The target is a phage protein, or possibly one domain of it, with this sequence: MKNRLDCAIHVLEHDVAGTCMSYHEAGRLIKERVADVCGLKITAEEADDLLGQAIEKTEMFLCDSCSWWCEAHEHSFNDYDVCRDCSGEDEDE

Its site combines a short stretch of strand with neighbouring loops and a few helical residues. The binder is a nanobody (VHH) of 121 residues, which starts as: EVQLLESGGGEVQPGGSLRLSCAASGFTLSFYPMHWYRQAPGKQREWVSTIRGDDITDYASSVKGRFTISRDNAKNTLYLQMSSLRAEDTAVYYCAKQERHSGRRYEPDYWGQGTLVTVKP

Modelled complex:
């Protein structure tokens, strides 16, 4: 279990961050990494569950406005489901 | 190496249709915003359409209702279905990939070589 969740977290941080991939695509990458690294074949449903756990642990999110996968620090203060760039809060704009 | 190879251009009569293709290699096309741009002779390159995320699409007002952007993830290929073509649609059409997060701004990082569409009078 530790190795499966570690695989999912790795996928989020190294393969998913900075892309616009769907939840389904992220789950597929998790399934592939668990097979490659842990030698375990898991179902799509198990990969989706691991994705949810990894999202909760990392606080990464798929921005509802621009569809980019964002890191925890990028949450808007006024709308947690969008990034600060899309909400207009980013002072670096 | 990121490569974008457009095809499907050609000559067509007004009111006609064409389907442009952009074969992508070196990355998974569905992971990034993908764009079509066009450049008519003597004019600046202009944005035409974007697809991103889970099939979220957007269009320039000049083509909305006539052009449809789509993709086939199994073939790693982007498409632009063009219908009701007009003389002002004559241009070189470019496929473009955006690699860096810019929120909702469109800032392509990679470009194909283009495919010529000519709408004859």

The structures and binding outcomes described here are computational estimates, and none has been measured. Numbering runs sequentially along each chain and follows no antibody scheme.

On the target, the strand runs from S67 to C70, the loops contribute G18 to M21, S65 and C66, and helices supply E25, E74, D85 and C86. The nanobody's CDR1 initially lies against the region around target C20, CDR2 meets C66 and S67, and CDR3 reaches W68 and D85. Each trial modifies the baseline, meaning the best design so far, and is judged against it.

Trial 1 makes the replacement F31→R in CDR1. Binder F31 rests against target T19, M21 and E25, with a backbone hydrogen bond to C20. The predicted effect is strongly negative. No reliable pose emerges, but the result suggests that the ring's packing matters more than any charge pairing arginine could offer E25.

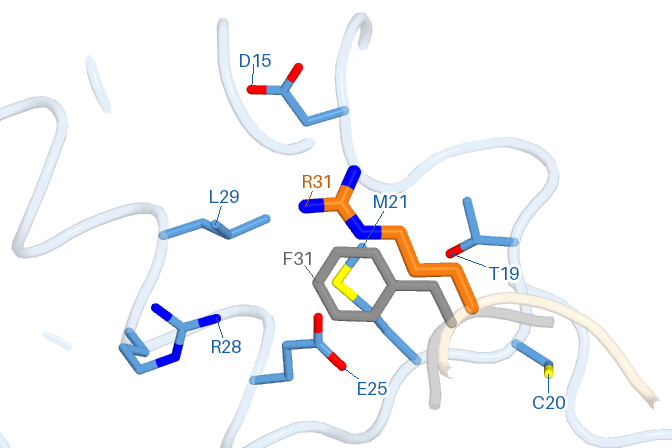
F31→R is shown with the old side chain in gray, the new one in orange and target residues, including T19, M21 and E25, in blue. Throughout, dashed lines are the polar contacts of just the one model drawn; a bond that most other predictions lack is treated as absent in the text.

Trial 2 tests R105→Y in CDR3, where the arginine forms a salt bridge with target D85. The variant is inferior by the score. Its placement is uncertain, though losing the attraction to D85 is a plausible cost.

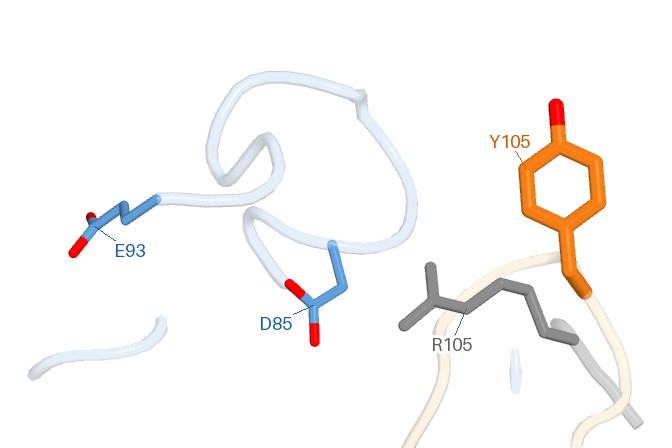
R105→Y is shown with target D85 and E93.

Trial 3 introduces G53→H in CDR2, at a glycine that only grazes target C20 and S67. The replacement is predicted to weaken binding greatly. The new contacts cannot be assigned, but there may be too little room here for a ring.

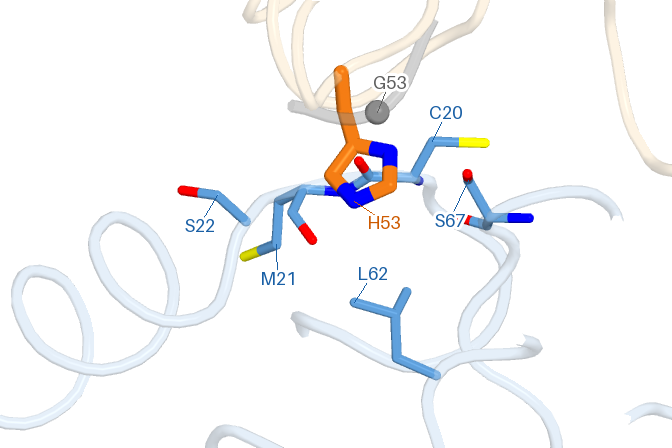
G53→H is laid onto the baseline pose near target C20, M21 and S67.

Trial 4 makes Y32→H in CDR1, where the tyrosine lies against target T19. The result is far inferior by the score. The model gives no dependable pose; the smaller, more polar histidine may fill this space less well.

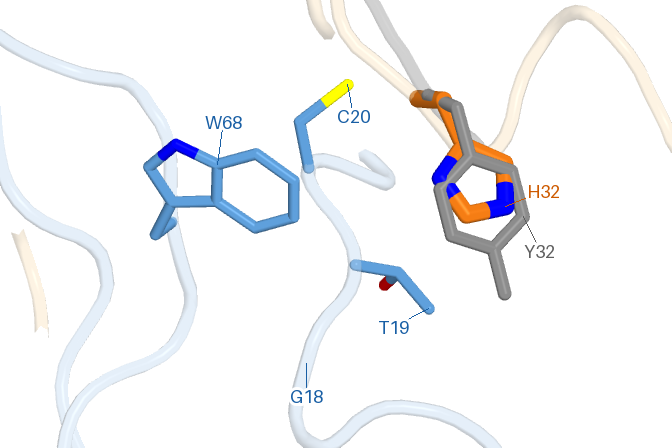
Y32→H appears beside target G18, T19, C20 and W68.

Trial 5 tests S102→W in CDR3, at a serine in marginal contact with target W68 and D85. The predicted effect is negative. The variant cannot be placed with confidence, and the bulky indole may be hard for this loop to accommodate.

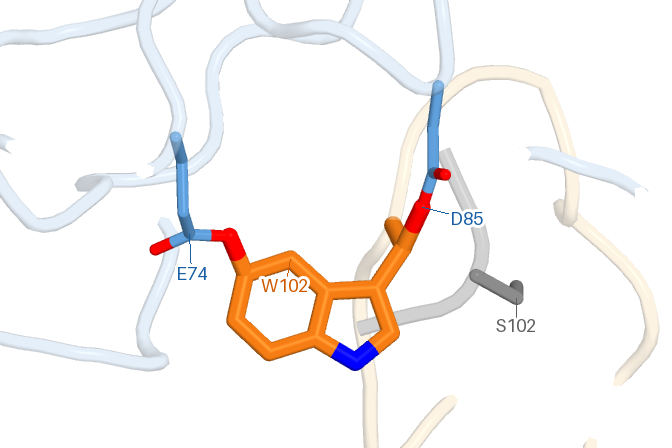
S102→W is shown with target E74 and D85.

Trial 6 makes E99→S in CDR3, whose glutamate only brushes target G18 and W68. The score is essentially unchanged, and the replacement is not kept. Serine is just as peripheral, although binder Y32 gains packing against W68. The glutamate's charge therefore seems dispensable.

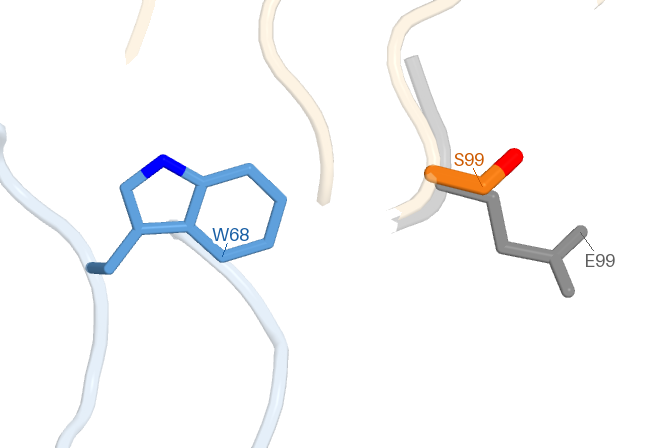
E99→S appears with target W68.

Trial 7 returns to the serine at the fringe of target W68 and D85 with S102→G. This is predicted to weaken binding. No trustworthy pose is available, but since both a larger and a smaller residue fare worse, serine may help to maintain the loop's shape.

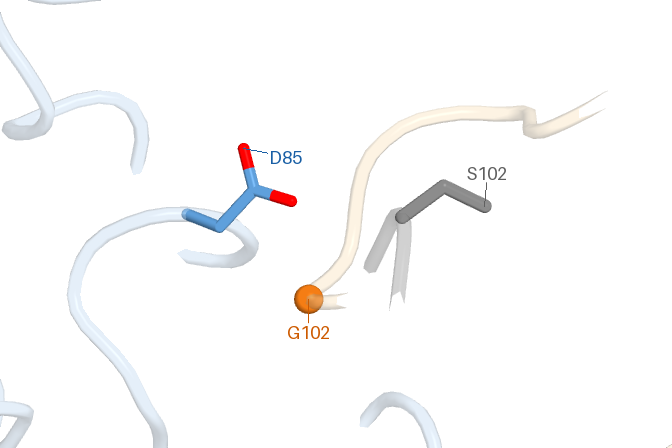
S102→G is laid onto the baseline pose with target D85.

Trial 8 tests E99→K, again at the glutamate that skims target G18 and W68. The predicted effect is large and negative. The contacts are unresolved. Because neutral serine is tolerated, the likely difficulty is the added positive charge in a loop already rich in arginine.

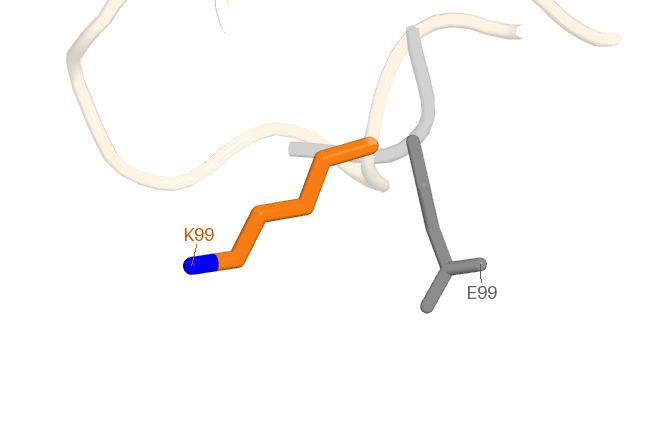
E99→K is shown with no target residue close enough to draw.

Trial 9 introduces Y32→R at the tyrosine resting on target T19. The variant is far inferior by the score. It has no well-defined pose, but together with the histidine result it suggests a preference for a larger, less polar ring than histidine's, which arginine cannot imitate.

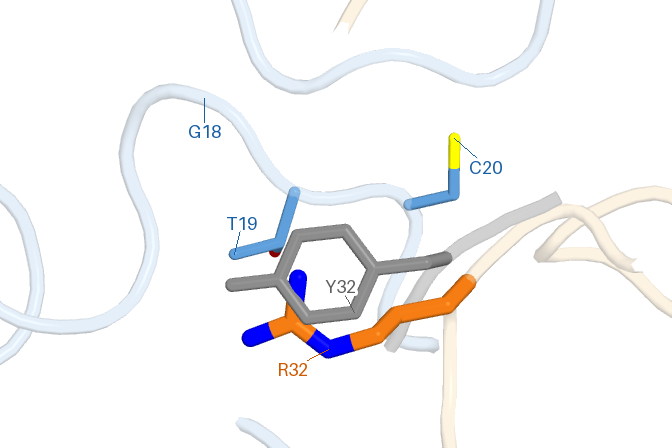
Y32→R is laid onto the baseline pose beside target G18, T19 and C20.

Trial 10 makes P33→A in CDR1, where proline sits against target C20 and W68. The replacement is predicted to weaken binding. The resulting geometry is uncertain, though alanine presumably offers these residues less nonpolar surface.

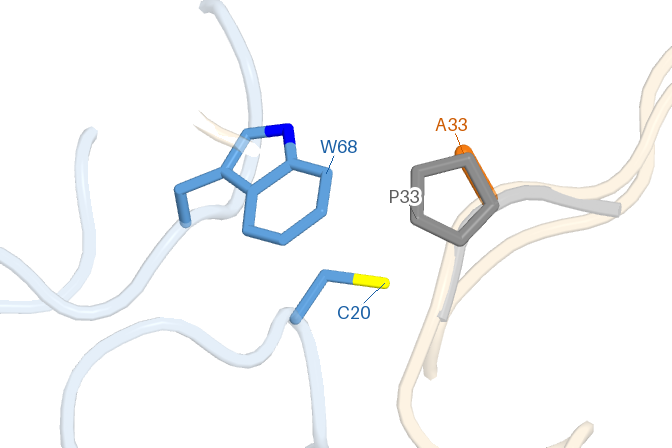
P33→A appears with target C20 and W68.

Trial 11 tests P33→Y at the same contact with target C20 and W68. The predicted effect is positive, and this variant becomes the baseline. Tyrosine keeps both packing partners and adds a hydrogen bond to the backbone of target C66. The pose also shifts: binder Y32 and R100 now lie against W68, and binder D54 against S67. In exchange, binder S30 loses its hydrogen bond to E25, R52 its bond to the C66 backbone, and Q98 its packing on W68. A broad ring with a polar tip probably suits this mix of nonpolar surface and exposed backbone, although the rearrangement may also contribute.

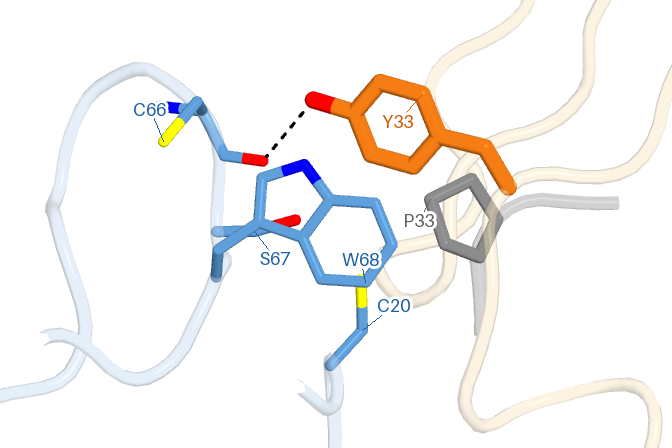
P33→Y is shown with target C20, C66, S67 and W68.

Trial 12 combines Y33→R/R52→Y. Binder Y33 contacts target C20, W68 and the C66 backbone, while R52 in CDR2 rests on C66 and hydrogen bonds to the S65 backbone. The pair is predicted to weaken binding sharply. No reliable pose results. Both backbone hydrogen bonds may be lost, but the damage cannot be assigned to either replacement alone.

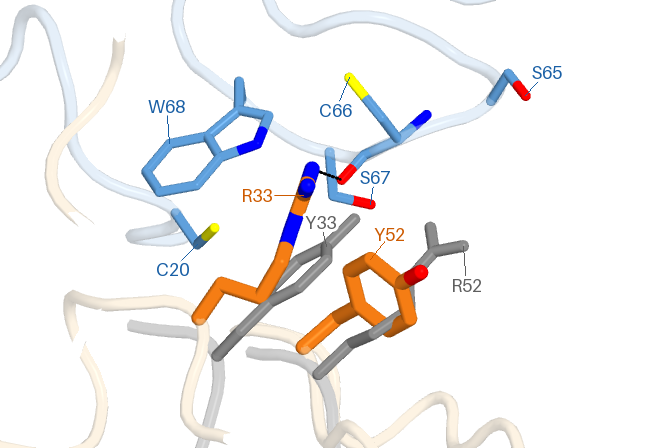
Y33→R/R52→Y is shown with target C20 and S65 through W68.

Trial 13 combines Y32→F/R105→N. Binder Y32 now lies against target T19 and W68, whereas R105 no longer has a consistent target partner. The variant is superior by the score and becomes the baseline. F32 retains only the W68 contact, and N105 makes no steady one. Binder Y33 gains a hydrogen bond to W68, the backbone of binder G103 switches its bond from D85 to W68, and binder R104 settles against S65. Closer engagement of W68 may explain the gain, but neither replacement can be credited separately.

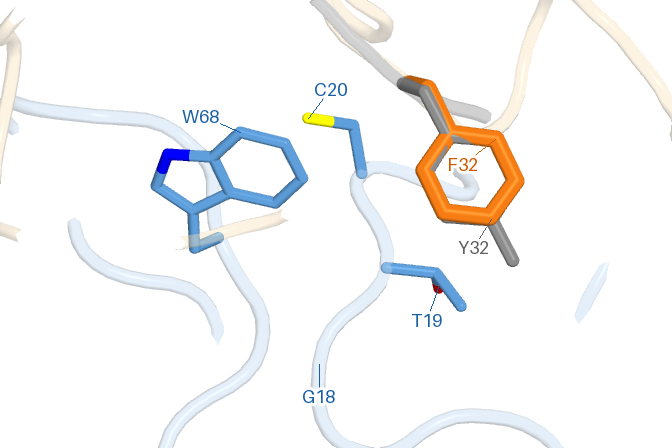
Y32→F appears with target G18, T19, C20 and W68.

Trial 14 makes G53→L, at a glycine now in faint contact with target C20. The predicted effect is strongly negative. Leucine reaches target S67, but binder D54 loses both its hydrogen bond and its packing there. As with histidine, the likely problem is crowding, with the new side chain displacing a more useful neighbour.

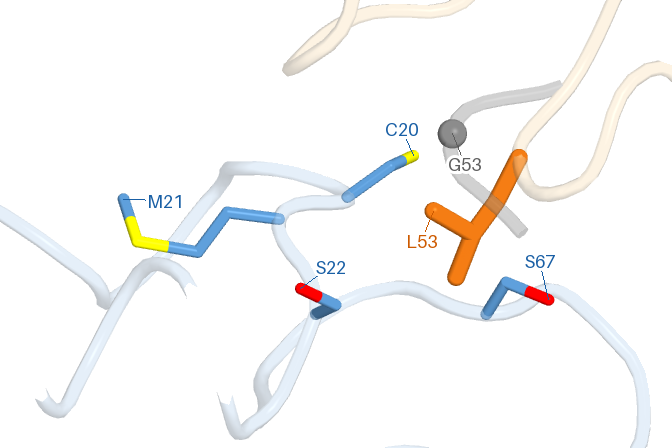
G53→L is shown with target C20, M21, S22 and S67.

Trial 15 tests Y33→P, restoring the original residue where tyrosine lies against target C20 and W68 and hydrogen bonds to W68 and the C66 backbone. The result is far inferior by the score. Its contacts are uncertain, but proline lacks both the reach and the hydroxyl of tyrosine, on which this interface appears to depend.

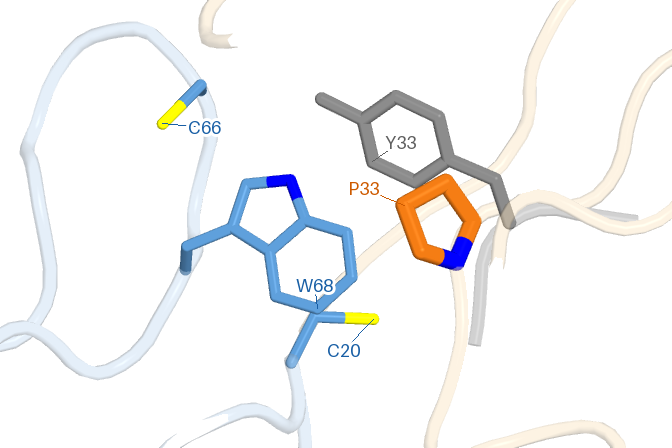
Y33→P appears with target C20, C66 and W68.

Trial 16 makes R100→K in CDR3. The arginine runs along target G18, W68 and C70 and forms a salt bridge with E74. The replacement is predicted to strengthen binding and is kept. Lysine preserves all these interactions, while binder Y33 loses its hydrogen bond to W68. The contacts do not explain the gain, although the slimmer side chain may fit more easily.

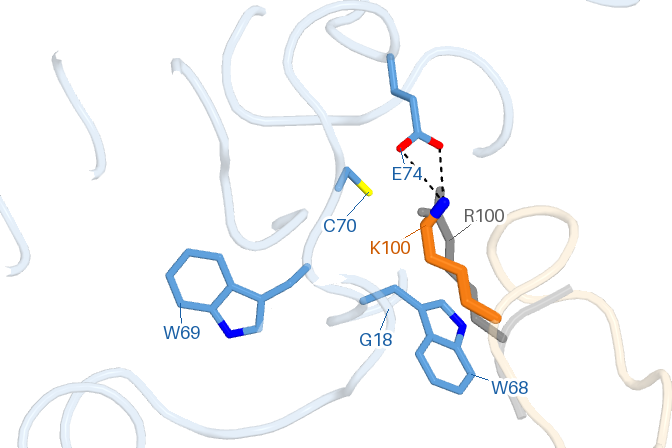
R100→K is shown with target G18, W68, W69, C70 and E74.

The best design overall carries Y32→F/P33→Y/R100→K/R105→N. It is far superior to the start by the score, and its interface is predicted with confidence. Its sequence is: EVQLLESGGGEVQPGGSLRLSCAASGFTLSFFYMHWYRQAPGKQREWVSTIRGDDITDYASSVKGRFTISRDNAKNTLYLQMSSLRAEDTAVYYCAKQEKHSGRNYEPDYWGQGTLVTVKP

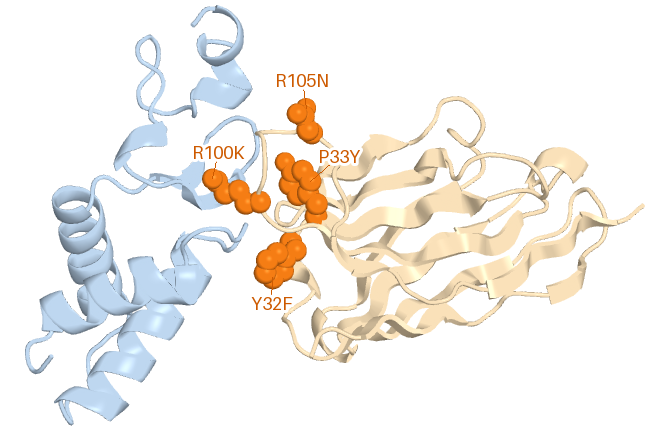
The whole final complex is shown with the target in pale blue, the binder in pale orange and the side chains that differ from the start as orange spheres.

For this target, the predictions favor a binder that surrounds W68 and covers the loop around C20. Aromatic residues in CDR1 carry much of that interface: phenylalanine at 31 against target T19, M21 and E25, a phenyl ring at 32 against W68, and tyrosine at 33, spanning C20 and W68 while bonding to the C66 backbone. Binder position 100 suits a long, positive side chain, lysine more than arginine, that can lie along W68 and reach E74. Binder R52, D54 and R104 supply polar contacts along target S65 to S67, and the G103 backbone bonds to W68, although none of these is tested alone.

The predictions also favor keeping glycine at binder position 53 and serine at 102. They argue against arginine at 31, histidine or arginine at 32, a small residue at 33, bulk at 53 and lysine at 99. Although the target is acidic, added positive charge is no general remedy, and it appears to be a poor trade for aromatic packing.